User: The target is the Toprim domain of Streptomyces coelicolor DNA topoisomerase 1: RRLVIVESPAKAKTIKGYLGPGYVVEASVGHIRDLPSGAAEVPEKYTGEVRRLGVDVEHDFQPIYVVNADKKSQVKKLKDLLKESDELFLATDEDREGEAIAWHLQEVLKPKIPVKRMVFHEIT

The starting nanobody, numbered sequentially like the target, is: QLQLVESGGGLVQAGGSLRLSCTASGSTAVMGWFRQGPGKEREFVAVINYGGDIIYYVDSVKGRFTISRDNAKNTLYLQMNSLKSEDTAVYYCAAIVSRGSIGPYWGKGTRVTVSS

Predicted complex (target, then binder):
Amino acid sequence: RRLVIVESPAKAKTIKGYLGPGYVVEASVGHIRDLPSGAAEVPEKYTGEVRRLGVDVEHDFQPIYVVNADKKSQVKKLKDLLKESDELFLATDEDREGEAIAWHLQEVLKPKIPVKRMVFHEIT
Amino acid sequence: QLQLVESGGGLVQAGGSLRLSCTASGSTAVMGWFRQGPGKEREFVAVINYGGDIIYYVDSVKGRFTISRDNAKNTLYLQMNSLKSEDTAVYYCAAIVSRGSIGPYWGKGTRVTVSS
């Protein structure tokens, strides 16, 4: 089984029309992670000023990205689909926003199967 | 790709002052200063959030260094007063962009030398 993740439901519908059987196409529904809105969103393993800042200054200035509350169910759905898949394709746009979405998906899903970028061009 | 360009480094006498600048090619959420002295690992100096209401310093610079930013110019500053020989280092600008970051981003550094 091949899982294809795109950024929006509209793009998912379009790409389903191109791929045929053997592919499962699902949307991330935009960005799934951001810096925390406040200390309550920061994982408990982080303590002190890191919780207010959302950046780990003692560990190479690493951002503490968290899954947005409204995206947690979609992340679970994607993880469940990934468990049944042999390959993962990231079919987000090739611009800055699409590359960031692809990166955050890989960080959250942590796939153990082959991951590839998939590019769609307009077809006339 | 975010670009960060530091400036304002130089040679200064102990007890003197120096102001560093870092210009970003775009908007950033969190910015900070790090430094690396001869033969040492890079260490945290100061950090500021976008609004300027969350600011932290390493203990060794508290009361002597002031971090600030001008969001209209995408520029980060470090005012360094009462400089000591221990402050001799290459100073690096660092930045985090919220959604668009595969970060952090780093500048190439500016050298500060404090002579006695």
């Amino acid at each position: 089984r091949r899982l294809v993740i795109v950024e929006s439901p509209a793009k998912a519908k379009t790409i389903k029309g191109y791929l045929g059987p053997g592919y499962v196409v699902e949307a991330s529904v935009g960005h799934i992670r951001d810096l925390p809105s406040g200390a309550a969103e920061v994982p408990e393993k982080y303590t002190g000023e890191v919780r207010r800042l959302g950046v780990d200054v003692e560990h190479d200035f690493q951002p503490i990205y968290v899954v947005n509350a409204d995206k947690k169910s979609q992340v679970k759905k994607l993880k469940d689909l990934l468990k049944e898949s042999d390959e993962l394709f990231l079919a987000t746009d090739e611009d800055r926003e699409g590359e960031a979405i692809a990166w955050h998906l890989q960080e959250v899903l942590k796939p153990k199967i082959p991951v590839k970028r998939m590019v769609f061009h307009e077809i006339t | 790709q975010l670009q960060l360009v530091e400036s304002g480094g130089g040679l200064v006498q102990a007890g003197g002052s120096l102001r560093l600048s870092c210009t970003a090619s775009g908007s950033t959420a969190v910015m900070g200063w790090f430094r690396q002295g001869p033969g040492k690992e890079r260490e945290f100096v100061a950090v500021i959030n976008y609004g300027g209401d969350i600011i932290y310093y390493v203990d060794s610079v508290k009361g002597r260094f002031t971090i600030s930013r001008d969001n209209a110019k995408n520029t980060l500053y470090l005012q360094m007063n009462s400089l000591k020989s221990e402050d001799t280092a290459v100073y690096y600008c660092a930045a985090i962009v919220s959604r668009g970051s595969i970060g952090p981003y780093w500048g190439k550094g500016t050298r500060v030398t404090v002579s006695s």

Reply: All structures and binding effects here are computed, not measured, and may be mistaken.

User: Explain what Val30Leu, Tyr56Lys and Ile102Asn together do to binding. Binder Val30 touches target Leu53, Val55 and Phe61; Tyr56 hydrogen-bonds to target Glu49 and Arg52; Ile102 meets target Trp103.

Reply: They leave predicted binding about unchanged, so the start remains the baseline. Lys56 forms a salt bridge with target Glu49 and Asn102 still meets Trp103, but Leu30 keeps only Val55. Gains and losses may cancel.

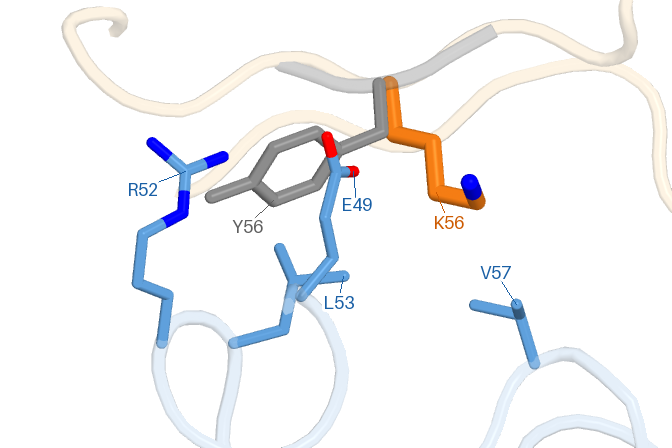
Tyr56Lys near target Glu49, Arg52 and Val57, with the old side chain gray, the new one orange and target residues blue. In every panel, a dashed line is a polar contact in that particular model; some don't hold up in repeat predictions, and the text doesn't count them.

User: Does Gly100Trp bring stronger binding than the baseline's? The glycine only grazes target Arg96 and Ala100.

Reply: No, modelled binding roughly matches the baseline, which stays. Tryptophan rests against target His31 and Arg96, but binder Tyr56 loses its hydrogen bond to Arg52, possibly offsetting that.

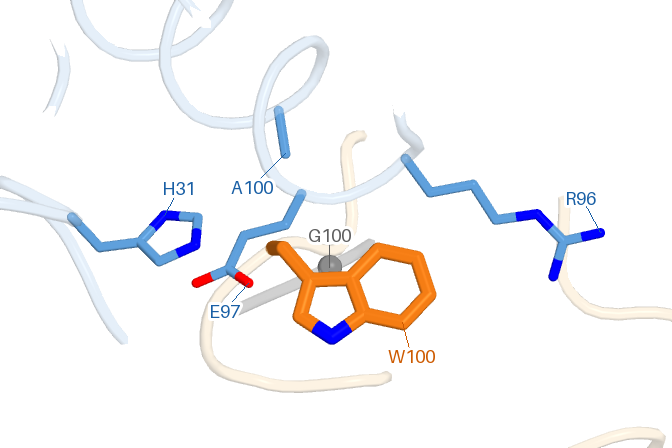
Gly100Trp with target His31, Arg96, Glu97 and Ala100.

User: Assess whether the Tyr56His, Arg99Lys, Ile102Phe design is likely to gain or lose affinity. Tyr56 bonds to target Glu49 and Arg52, Arg99 touches target His31 and pairs with Asp34, and Ile102 contacts target Trp103.

Reply: Likely neither; predicted affinity holds, as does the baseline. Phe102 spreads across target Arg96, Ala100 and Trp103, while His56 lacks the tyrosine's hydrogen bonds and Lys99 exchanges the salt bridge for backbone bonds, perhaps an even trade.

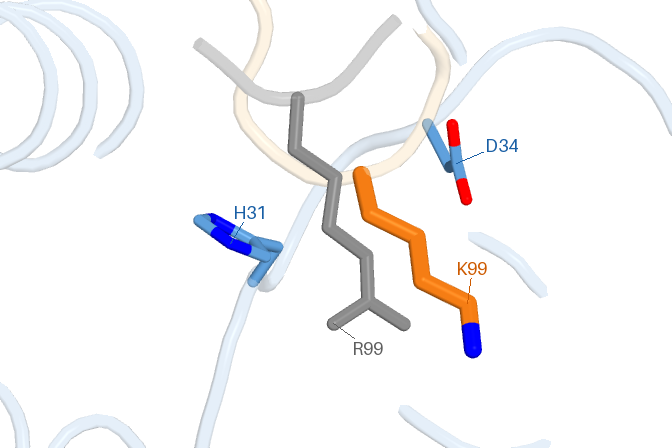
Arg99Lys with target His31 and Asp34.

User: What does Pro104Gly do to binding? The proline lies against target Phe61.

Reply: It impairs predicted binding and is dropped. Glycine scarcely reaches Phe61. Removing the proline ring probably costs both nonpolar contact and loop rigidity.

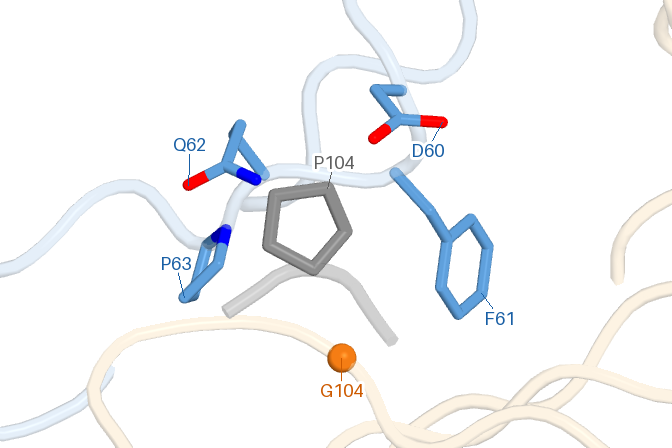
Pro104Gly with target Asp60, Phe61, Gln62 and Pro63.

User: Do Tyr56Arg, Ala95Ile and Val97Met strengthen binding? Tyr56 bonds to target Glu49 and Arg52, while Ala95 and Val97 just brush target Phe61 and Tyr65, respectively.

Reply: No, computed binding weakens, and the baseline stands. This design cannot be placed reliably on the target, so contacts offer no explanation and no single edit can be blamed.

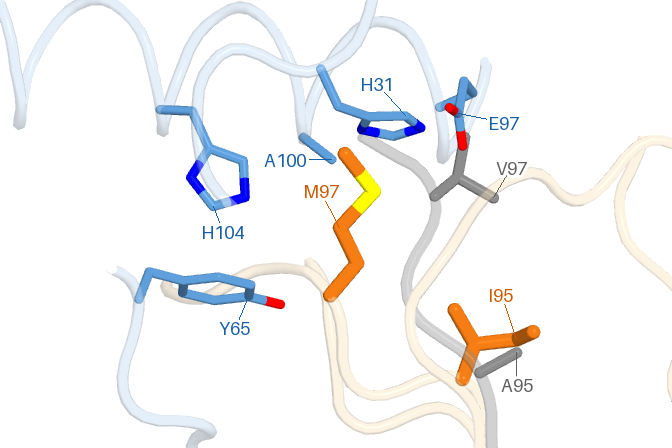
Val97Met and Ala95Ile near target His31, Tyr65 and His104, with the old binder overlaid on the new pose.

User: Is Gly52Trp likely to gain or lose affinity? This glycine has no consistent target contact.

Reply: It is predicted to gain affinity and becomes the baseline. Tryptophan hydrogen-bonds to the backbone of target Pro36 and nestles against Pro36 through Ala39, Val42, and Arg52 through Gly54. Its broad ring probably covers previously unused surface, with the ring NH anchoring it.

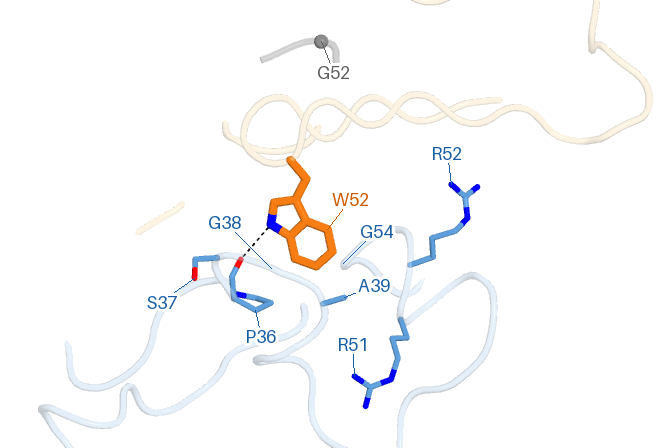
Gly52Trp near target Pro36, Ser37, Arg52 and Gly54, with the old binder overlaid on the new pose.

User: Explain what Arg99Tyr does. The arginine now touches target His31 and Asp34, with a backbone hydrogen bond to the latter.

Reply: It leaves expected binding essentially unchanged and is not kept. Tyrosine contacts target His31, Arg33 and Ile101 but leaves Asp34, apparently swapping contacts of similar worth.

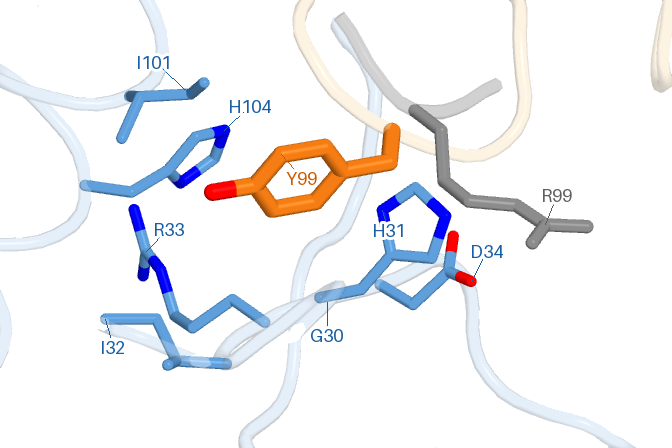
Arg99Tyr with target His31, Arg33, Asp34 and Ile101.

User: Does Ile102Arg bring stronger binding than the baseline's? The isoleucine sits on target Ala100 and Trp103.

Reply: Yes, stronger binding is predicted, making this the baseline. Arginine retains only Trp103, and binder Ser101 loses a backbone bond to target His104, so the contacts do not explain the gain.

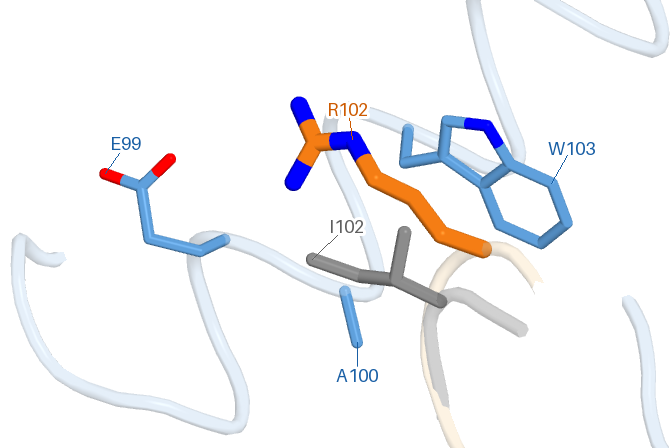
Ile102Arg with target Glu99, Ala100 and Trp103.

User: Assess whether Arg99Gly gains or loses affinity. Arg99 touches target His31 and has a backbone bond to Asp34.

Reply: Probably neither; modelled affinity holds and the baseline stays. Glycine makes backbone hydrogen bonds to both target residues, suggesting that the side chain is dispensable.

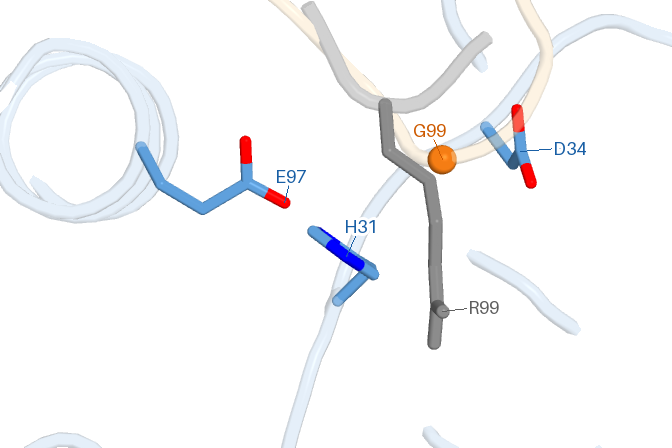
Arg99Gly with target His31, Asp34 and Glu97.

User: What do Arg99Gly, Gly100Pro and Arg102Ile do together? Arg99 contacts target His31 and Asp34, Gly100 has backbone bonds to target Tyr65 and His104, and Arg102 leans on target Trp103.

Reply: They slightly enhance predicted binding, and all enter the baseline. Gly99 keeps the bond to target Asp34, Pro100 fits against target His31, Glu97 and Ile101, and Ile102 regains target Ala100. Proline may steady the loop, but its contribution is not isolated.

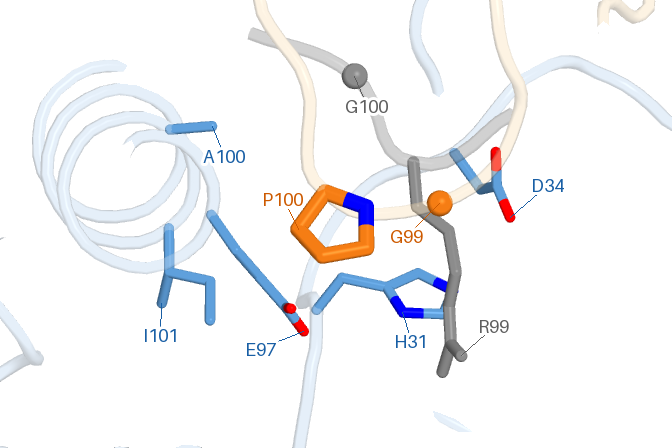
Gly100Pro and Arg99Gly near target His31, Asp34, Glu97 and Ile101, with the old binder overlaid on the new pose.

User: Do Ala29Met, Ala94Leu and Ser101His strengthen binding? Ala29 skims target Leu35, Ala94 touches target Phe61, and Ser101 has backbone bonds to target Tyr65 and His104.

Reply: No, predicted binding weakens, so they are discarded. Each position keeps its partners, but binder Val30 and Val47 lose target Val55 and Val57, and binder Arg42 loses its salt bridge to target Asp60. The added bulk may disturb the fit around Phe61.

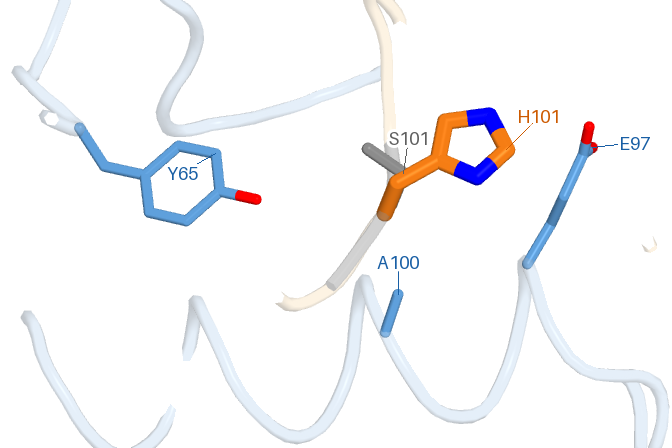
Ser101His with target Tyr65, Glu97 and Ala100.

User: Is Ile102Ser likely to gain or lose affinity? The isoleucine again rests on target Ala100 and Trp103.

Reply: It is expected to lose affinity, leaving the baseline in place. Serine instead touches target Pro63 and hydrogen-bonds to Tyr65. Leaving Trp103 may be the cost, since every other residue tried here reaches it.

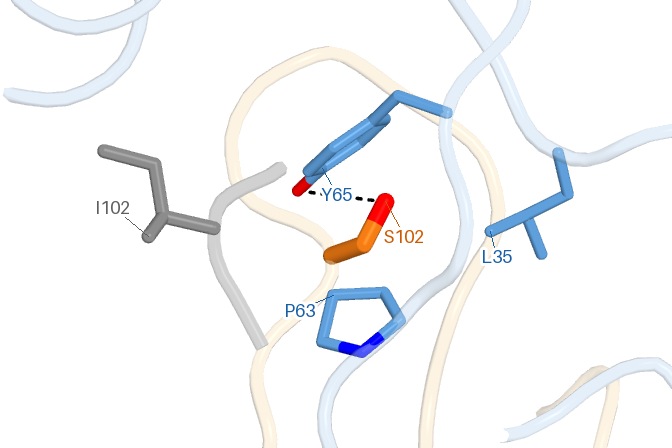
Ile102Ser near target Leu35, Pro63 and Tyr65, with the old binder overlaid on the new pose.

User: Explain what Ile96Leu does to binding. Ile96 sits among target Leu35, Val55, Phe61 and Pro63.

Reply: It enhances computed binding and joins the baseline. Leucine has the same partners, so contacts alone do not show why. Branching farther from the backbone may suit this hydrophobic patch.

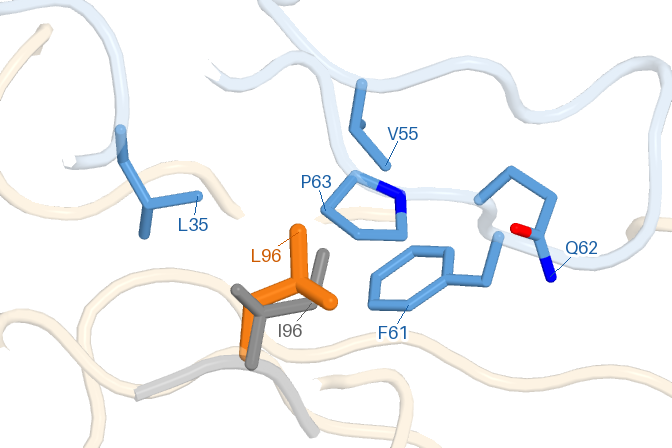
Ile96Leu with target Leu35, Val55, Phe61 and Pro63.

User: Do Trp52Gly, Ser98Ala and Pro100Gly bring stronger binding? Trp52 covers the target around Pro36 and Leu53, Ser98 grazes target Asp34 and Leu35, and Pro100 meets target His31, Glu97 and Ile101.

Reply: No, predicted binding weakens greatly, and the baseline stands. Gly52 has no stable contact, Ala98 remains peripheral, and Gly100 makes backbone bonds to target Asp34 and His104. Losing tryptophan probably matters most, given its earlier benefit alone, though this design does not separate the edits.

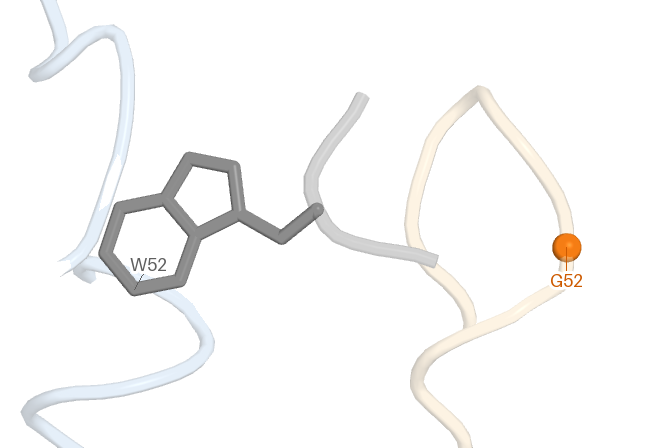
Trp52Gly, with the old binder overlaid on the new pose and no target residue near enough to draw.

User: Which design is best overall, and what does this target want?

Reply: The best carries Gly52Trp, Ile96Leu, Arg99Gly and Gly100Pro, and is predicted to bind far better than the start: QLQLVESGGGLVQAGGSLRLSCTASGSTAVMGWFRQGPGKEREFVAVINYGWDIIYYVDSVKGRFTISRDNAKNTLYLQMNSLKSEDTAVYYCAALVSGPSIGPYWGKGTRVTVSS

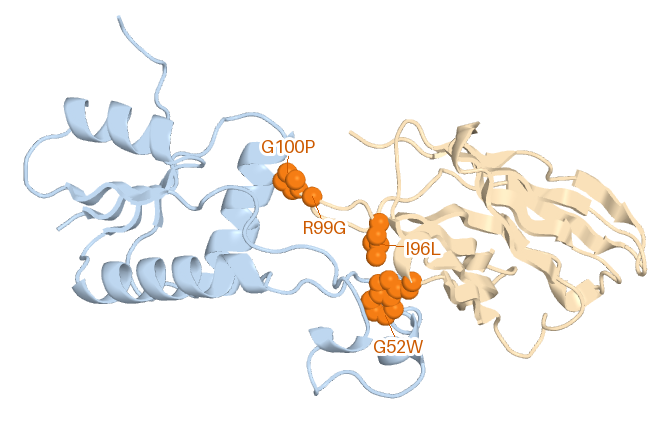
The whole final complex, with the target pale blue, the binder pale orange and side chains that differ from the start as orange spheres.

The predictions favor a snug hydrophobic cluster around target Phe61, supplied by binder Val30, Phe34, Val47, Ala94, Leu96, Pro104 and Trp106, with binder Arg42 pairing with target Asp60 alongside. They also favor tryptophan at binder position 52, leucine over isoleucine at 96, and a side chain at 102 that reaches target Trp103. Binder position 99 tolerates varied residues, and proline is accommodated at 100.

They disfavor glycine at binder positions 52 and 104, and serine at 102. Enlarging binder Ala94 or Ala95 also looks risky, although that evidence comes only from combined edits.